The target was the bacterial molybdopterin synthase sulfur carrier subunit.

Target sequence: MRVTVKLFATFRDGRFKVEEWDLPEESRLMDVLQPLNIKPKEVAICLVNGRNVNEQHVLKDGDTIALFPPVGGG

Starting nanobody, numbered sequentially along the chain: EVQLVESGGGLVQAGGSLRLSCAASGFTISDNFMGWYRQAPGKQRVVVASIYPNDYTAYPDSVKGRFTISRDNAKNTVYLQMNSLKPEDTAVYYCAKGPGPTYAVAHWGQGTQVTVSS

Predicted structure:
């Protein structure tokens, strides 16, 4: 399945702003965080199609994921 | 020149095992996303195993626990160990390479046929 991954603020450093990813069916948000070396505790806001989700959320084809780190938490 | 050459496919009875190999040249597999995809007749090509430079692996639920992706960096080769094969696993299996550490696919192999008889 195909998803769009958007990174914001310091998550972009050494990575990317927006990429399209091809994931196994029934992948979870954790399956996006792990390849990026981002721990769930490091994510202040996690949106799928504009709605808050957690790392256990099951992704669907065409989903847009947005990841924001904490402000000032560094 | 990037090249990916799959091998190890064949005919196997249900419940059997196969190990696919993907010999890579023109790049270093340890720096890249690598994956196995399959395409059954009349179906879309779908990912069945993924491996990243940080060694994270991912599988769809349909093959989880039965398929294992691995790599041998010294041989620049990626493997797919397929156990407990089912007729539904019948497909052409493709090795895939990203342009870097992400899921985007830049290159495909020519494929190897796997046929699982009941």
């Amino acid at each position: 399945m195909r998803v769009t991954v958007k990174l914001f603020a310091t998550f972009r450093d050494g990575r990317f702003k927006v990429e399209e990813w091809d994931l196994p069916e029934e992948s979870r948000l954790m399956d996006v965080l792990q390849p990026l070396n981002i721990k769930p505790k490091e994510v202040a806001i996690c949106l799928v199609n504009g709605r808050n989700v957690n790392e256990q959320h099951v992704l669907k084809d065409g989903d847009t994921i947005a990841l924001f780190p904490p402000v000032g938490g560094g | 020149e990037v090249q990916l050459v799959e091998s190890g496919g064949g005919l196997v009875q249900a419940g059997g095992s196969l190990r696919l190999s993907c010999a890579a040249s023109g790049f270093t597999i340890s720096d890249n996303f690598m994956g196995w995809y399959r395409q059954a007749p009349g179906k879309q090509r779908v990912v069945v195993a993924s491996i990243y430079p940080n060694d994270y692996t991912a599988y769809p639920d349909s093959v989880k626990g039965r398929f294992t992706i691995s790599r041998d960096n010294a041989k620049n080769t990626v493997y797919l160990q397929m156990n407990s094969l089912k007729p539904e696993d019948t497909a052409v299996y493709y090795c895939a390479k990203g342009p870097g550490p992400t899921y985007a696919v830049a290159h495909w192999g020519q494929g190897t046929q796997v046929t699982v008889s009941s």

All structures and binding effects were predictions drawn from computer-built interfaces, not measurements.

## Step 1: p.Asn54Tyr

The CDR2 mutation p.Asn54Tyr was disfavored by the calculation relative to the starting design, which remained the reference. Binder Asn54 had hydrogen-bonded to target Asn37 and the backbone of target Gln34, whereas the tyrosine variant could not be placed reliably. A long aromatic side chain probably could not reproduce the bonds of the short amide.

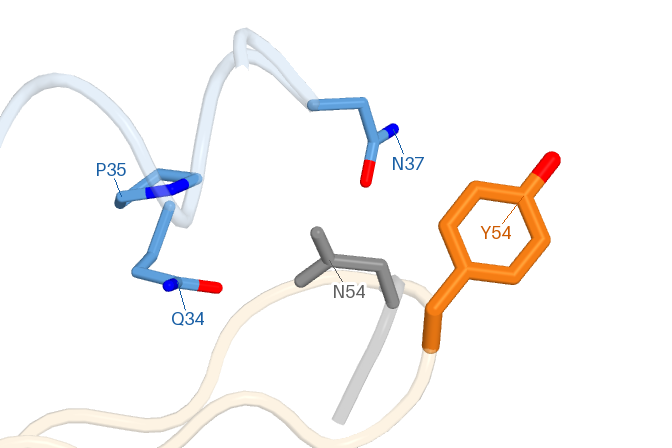
The p.Asn54Tyr variant is overlaid on the reference pose, with the old side chain gray, the new one orange and target Gln34, Pro35 and Asn37 blue. Dashes in these pictures mark polar contacts in a single prediction; only those that persist from model to model count as bonds in the text.

## Step 2: p.Asn54Thr + p.Thr102Lys

With p.Asn54Thr + p.Thr102Lys, the modelled interface deteriorated. No dependable binding orientation emerged. Threonine may have been too short to retain the hydrogen bonds of binder Asn54, but CDR3 Thr102, which had rested against target Glu19, changed too, so the cause was unresolved.

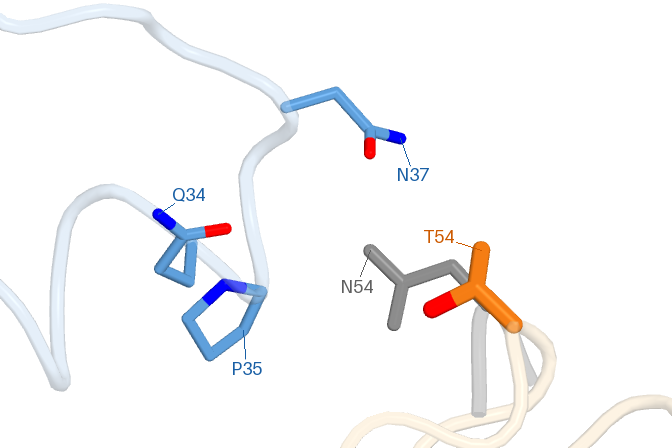
The p.Asn54Thr mutation is overlaid on the reference pose beside target Gln34, Pro35 and Asn37.

## Step 3: p.Ala58Phe

The p.Ala58Phe variant was less likely to bind, by the model. Ala58 in CDR2 had packed against target Pro24, and with phenylalanine the placement of the binder became uncertain. This suggested that the site had little room for a ring.

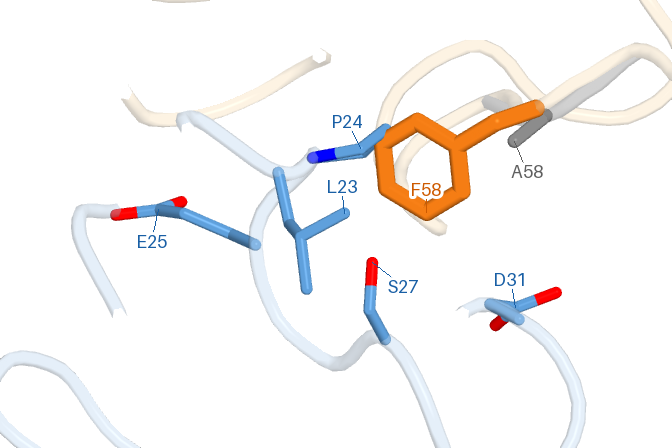
The p.Ala58Phe mutation is superimposed on the reference pose near target Leu23, Pro24 and Asp31.

## Step 4: p.Thr102Ser + p.Ala104Arg

The modelled interface improved with p.Thr102Ser + p.Ala104Arg, and this CDR3 variant became the reference. Binder Ala104 had only grazed target Glu20, whereas Arg104 formed a salt bridge with target Glu19. Ser102 touched that same glutamate more lightly than threonine had. A positive charge facing this acidic strand plausibly helped, although neither mutation was tested alone.

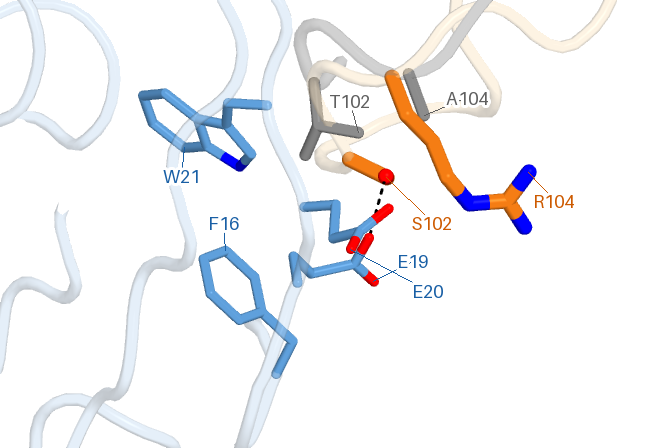
The p.Thr102Ser + p.Ala104Arg pair is shown with target Phe16, Glu19, Glu20 and Trp21.

## Step 5: p.Tyr56Asp + p.Tyr59Phe

The calculation strongly disfavored p.Tyr56Asp + p.Tyr59Phe, and both CDR2 mutations were dropped. Binder Tyr56 had hydrogen-bonded to target Asp31 and lain against the helical residues Asp31, Gln34 and Pro35, while binder Tyr59 had merely brushed target Pro24. The variant had no reliable orientation. Losing the ring at 56 and bringing a negative charge near Asp31 seemed the likelier cause.

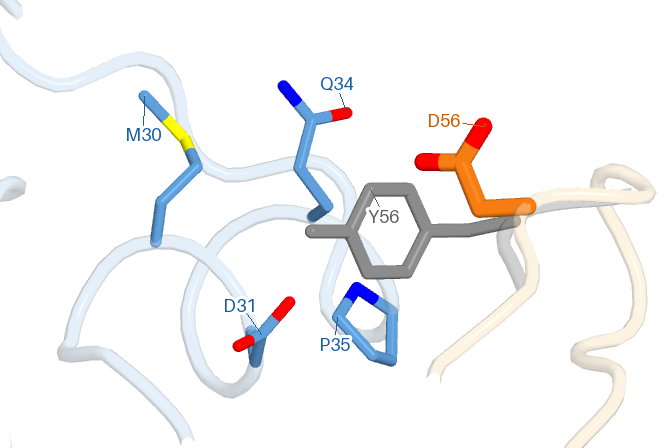
The p.Tyr56Asp mutation is overlaid on the reference pose with target Met30, Asp31, Gln34 and Pro35.

## Step 6: p.Phe33Tyr

The CDR1 mutation p.Phe33Tyr was favored by the calculation and joined the reference. Binder Phe33 had made no consistent target contact, whereas Tyr33 just reached target Asp22. The added hydroxyl may have suited this polar surface, but so faint a contact did not fully explain the gain.

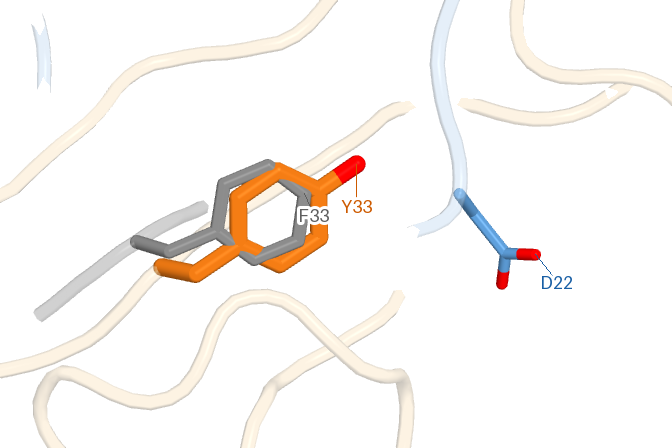
The p.Phe33Tyr mutation is shown beside target Asp22.

## Step 7: p.Tyr33Phe + p.Arg104Val

Introducing p.Tyr33Phe + p.Arg104Val made binding less likely in the model. In the current reference, binder Tyr33 lightly touched target Asp22, and binder Arg104 now only skirted target Glu20. Neither replacement maintained a target contact. Because the variant also reversed step 6, any cost of removing the positive charge could not be separated out.

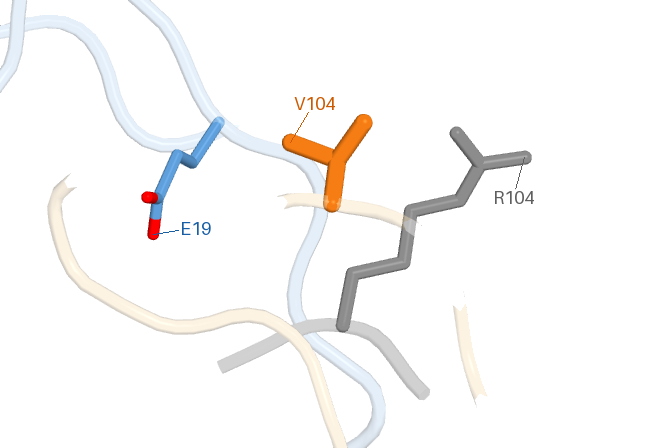
The p.Arg104Val mutation is shown near target Glu19, with the reference binder laid onto the new pose.

## Step 8: p.Val105Ala

The calculation was essentially indifferent to p.Val105Ala, so the reference kept its valine. Val105 in CDR3 had made marginal contact with target Asp22, whereas Ala105 formed a backbone hydrogen bond to it. Binder Tyr103 also gained a backbone-to-backbone bond with Asp22, and binder Arg104 packed against that residue. These added contacts brought no clear predicted benefit.

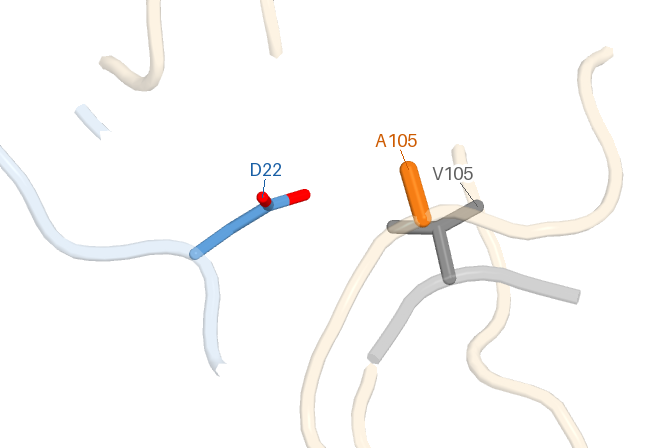
The p.Val105Ala mutation is shown next to target Asp22.

## Step 9: p.Ser102His + p.Arg104Lys

The modelled interface deteriorated after p.Ser102His + p.Arg104Lys. Binder His102 preserved the hydrogen bond that serine had made to target Glu19, while Lys104 lost arginine's glancing contact with target Glu20. Positive charge alone may have been insufficient at 104, or histidine too bulky at 102; the small contact changes did not settle this.

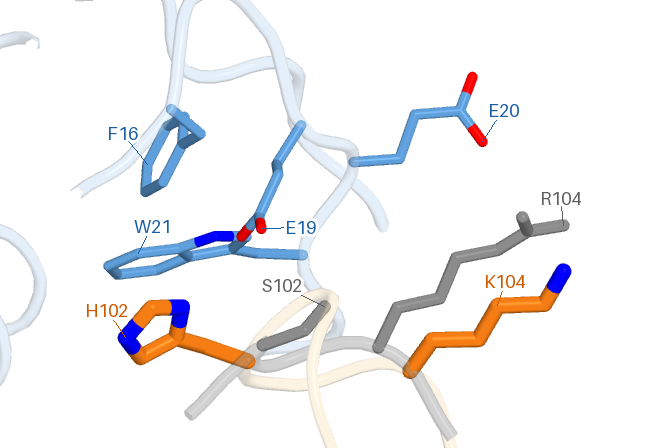
The p.Ser102His + p.Arg104Lys pair appears with target Phe16, Glu19, Glu20 and Trp21.

## Step 10: p.Tyr52Ile + p.Tyr103His

By the model, p.Tyr52Ile + p.Tyr103His left the nanobody far less likely to bind. Tyr52 in CDR2 and Tyr103 in CDR3 had both packed against target Pro35. Tyr103 had also contacted target Trp21 and hydrogen-bonded to the Pro35 backbone. The variant could not be positioned with confidence, suggesting that one or both large rings were needed to cover this nonpolar patch.

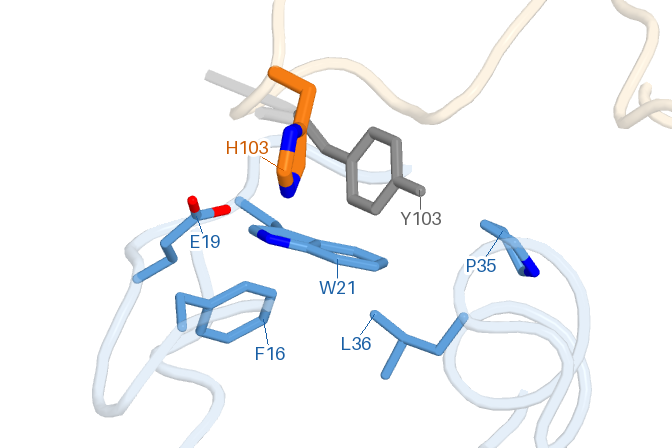
The p.Tyr103His mutation is shown with target Phe16, Glu19, Trp21, Pro35 and Leu36.

## Step 11: p.Pro99Arg

The CDR3 mutation p.Pro99Arg was disfavored by the calculation, and the reference stood. Neither proline nor arginine contacted the target consistently, so direct contacts did not explain the result. Proline restricts backbone motion, and replacing it may have altered the shape of the loop.

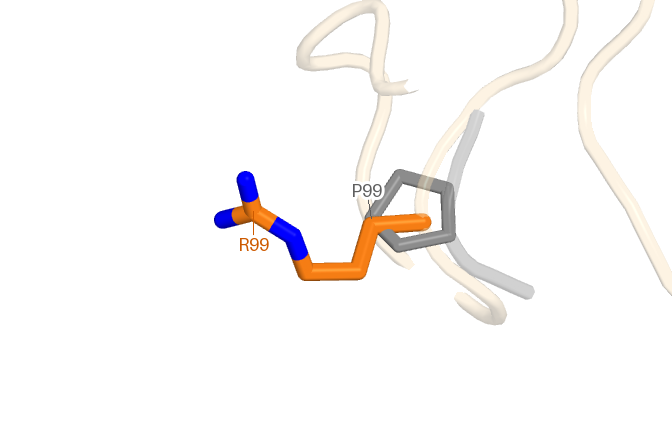
The p.Pro99Arg mutation is shown with no target residue close enough to be drawn.

## Step 12: p.Ala58Val + p.Tyr103Arg

Combining p.Ala58Val + p.Tyr103Arg caused the modelled interface to deteriorate. Binder Val58 packed against target Pro24 and Asp31, where alanine in this reference only grazed Pro24. Binder Arg103 still lay against target Trp21 but lost tyrosine's packing and hydrogen bond at target Pro35. The bond from binder Ser102 to target Glu19 also disappeared. These losses, crowding at 58, or both could have been responsible.

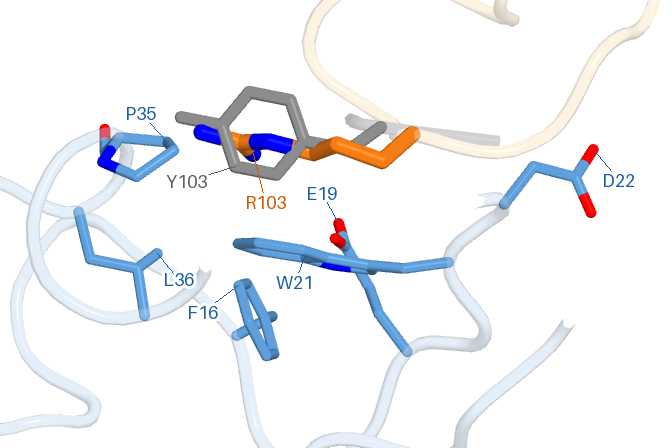
The p.Tyr103Arg mutation is shown among target Glu19, Trp21, Asp22 and Pro35.

## Step 13: p.Ser102Arg + p.Tyr103Leu

The model rated p.Ser102Arg + p.Tyr103Leu less likely to bind than the reference. Binder Arg102 replaced serine's hydrogen bond to target Glu19 with packing and a salt bridge. Binder Leu103 retained contact with target Trp21 and added a backbone-to-backbone bond with target Asp22, but no longer engaged target Pro35. As in step 12, the result was consistent with a preference for a tyrosine spanning Trp21 and Pro35.

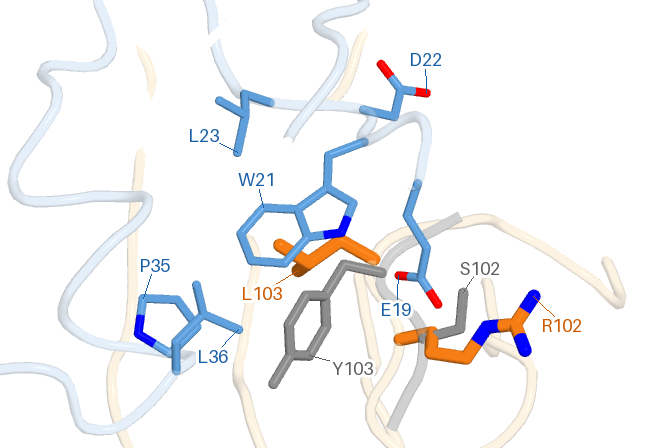
The p.Ser102Arg + p.Tyr103Leu pair is shown with target Glu19, Trp21, Asp22 and Pro35.

## Step 14: p.Tyr56Leu + p.Arg104His

With p.Tyr56Leu + p.Arg104His, the modelled interface deteriorated sharply. No trustworthy arrangement of the complex was obtained. Leucine lacked the hydroxyl and flat ring that binder Tyr56 had presented to target Asp31, Gln34 and Pro35, whereas binder Arg104 had only brushed target Glu20. Together with step 5, this pointed to Tyr56 as an anchor, although both tests included a second mutation.

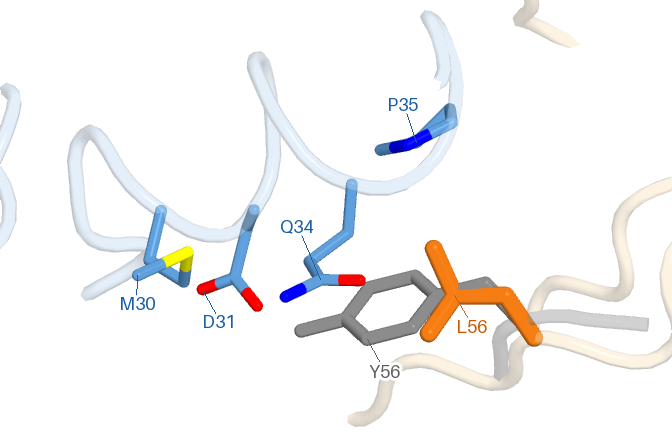
The p.Tyr56Leu mutation is superimposed on the reference pose beside target Met30, Asp31, Gln34 and Pro35.

## Step 15: p.Tyr33Trp + p.Ala58Leu

The pair p.Tyr33Trp + p.Ala58Leu was disfavored by the calculation. Binder Trp33 lost tyrosine's light contact with target Asp22. Binder Leu58 packed against target Pro24 and Asp31, where alanine had scarcely reached Pro24. Enlarging position 58 thus again accompanied a poorer prediction, though the change at 33 may have contributed.

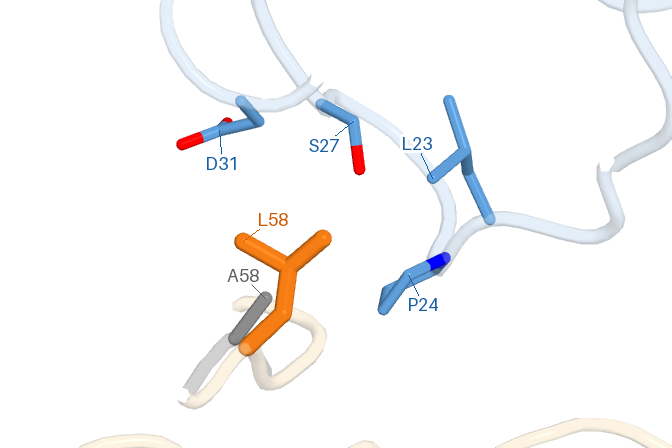
The p.Ala58Leu mutation is shown with target Leu23, Pro24, Ser27 and Asp31.

## Step 16: p.Pro99Arg + p.Val105Ala

With p.Pro99Arg + p.Val105Ala, the modelled interface improved greatly, and the variant became the reference. Binder Arg99, like proline, had no stable target contact, while Ala105 replaced valine's faint contact with a backbone hydrogen bond to target Asp22. Between them, binder Pro101 gained packing against target Phe16 and Glu19 and a backbone hydrogen bond to target Trp21.

On the same reference, p.Pro99Arg alone had been disfavored and p.Val105Ala alone neutral, so the gain required both. Removing the proline may have let CDR3 settle along the target strand only when position 105 was small.

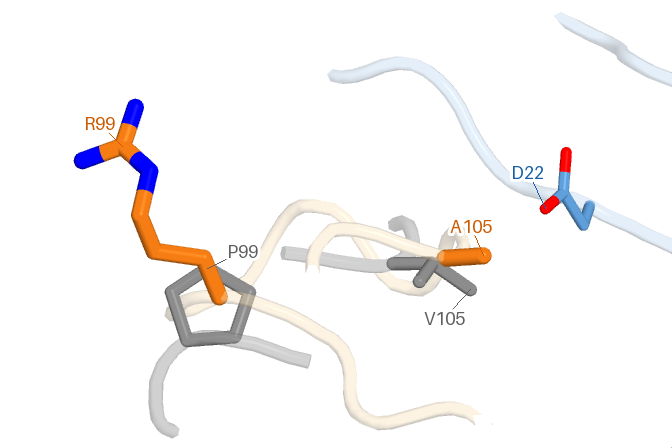
The p.Pro99Arg + p.Val105Ala pair is shown with target Asp22.

## Step 17: p.Pro101Ala

The p.Pro101Ala variant was about as likely to bind as the reference, by the model, and was not adopted. Binder Ala101 kept the packing against target Phe16 and the backbone bond to target Trp21. Its contact with target Glu19 was lost, as was the bond from binder Ser102 to Glu19, suggesting that those interactions contributed little here.

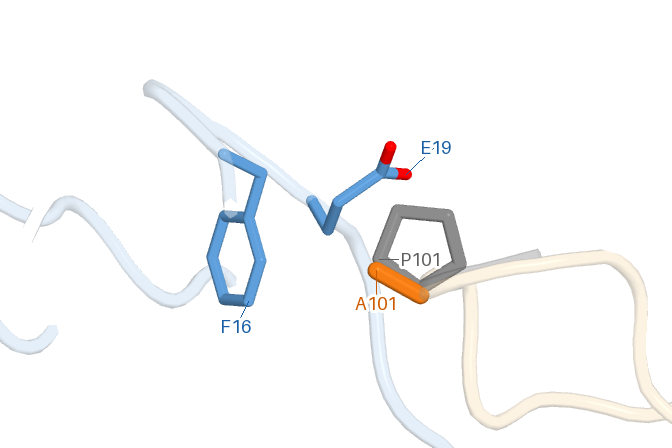
The p.Pro101Ala mutation is shown beside target Phe16 and Glu19.

## Final design and predicted preferences

The best design was that of step 16, which the calculation strongly favored over the start. It carried p.Phe33Tyr + p.Pro99Arg + p.Thr102Ser + p.Ala104Arg + p.Val105Ala, and its interface was predicted with confidence.

Final sequence: EVQLVESGGGLVQAGGSLRLSCAASGFTISDNYMGWYRQAPGKQRVVVASIYPNDYTAYPDSVKGRFTISRDNAKNTVYLQMNSLKPEDTAVYYCAKGRGPSYRAAHWGQGTQVTVSS

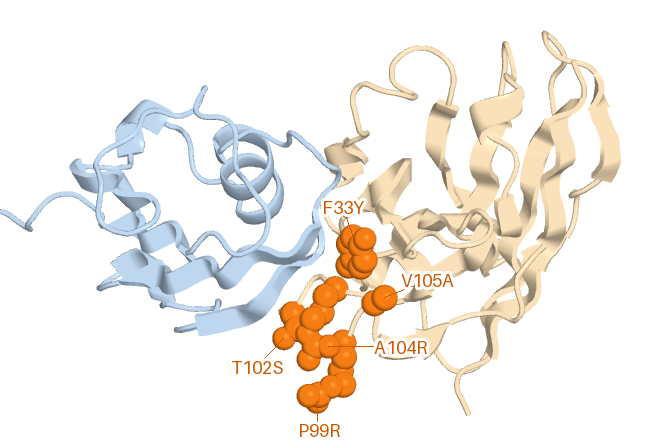
The final complex is shown with the target pale blue, the binder pale orange and the side chains that differ from the start as orange spheres.

The predictions favored a binder that engaged both the helical surface around target Pro35 and the acidic strand from Glu19 to Asp22. On the helical side, they favored CDR2 tyrosines at 52 and 56 for packing, with Tyr56 also bonding to target Asp31, and a short hydrogen-bonding amide at 54. Framework Tyr37 bonded to target Asp22, and framework Val47 and Pro60 covered target Pro24, but these were never varied.

Along the strand, the favored CDR3 made backbone hydrogen bonds from positions 101, 103 and 105 to target Trp21 and Asp22. Proline or alanine served at 101, and Tyr103 spanned target Trp21 and Pro35. Binder Arg104 packed along the strand and formed a salt bridge with target Glu20, despite lying near the like charge of target Arg2. The calculation also preferred tyrosine at 33, serine at 102 alongside Arg104, and arginine at 99 only when paired with alanine at 105.

The predictions argued against replacing binder Asn54, enlarging Ala58, or giving up Arg104 or the tyrosines at 52, 56 and 103, although much of that evidence came from paired mutations.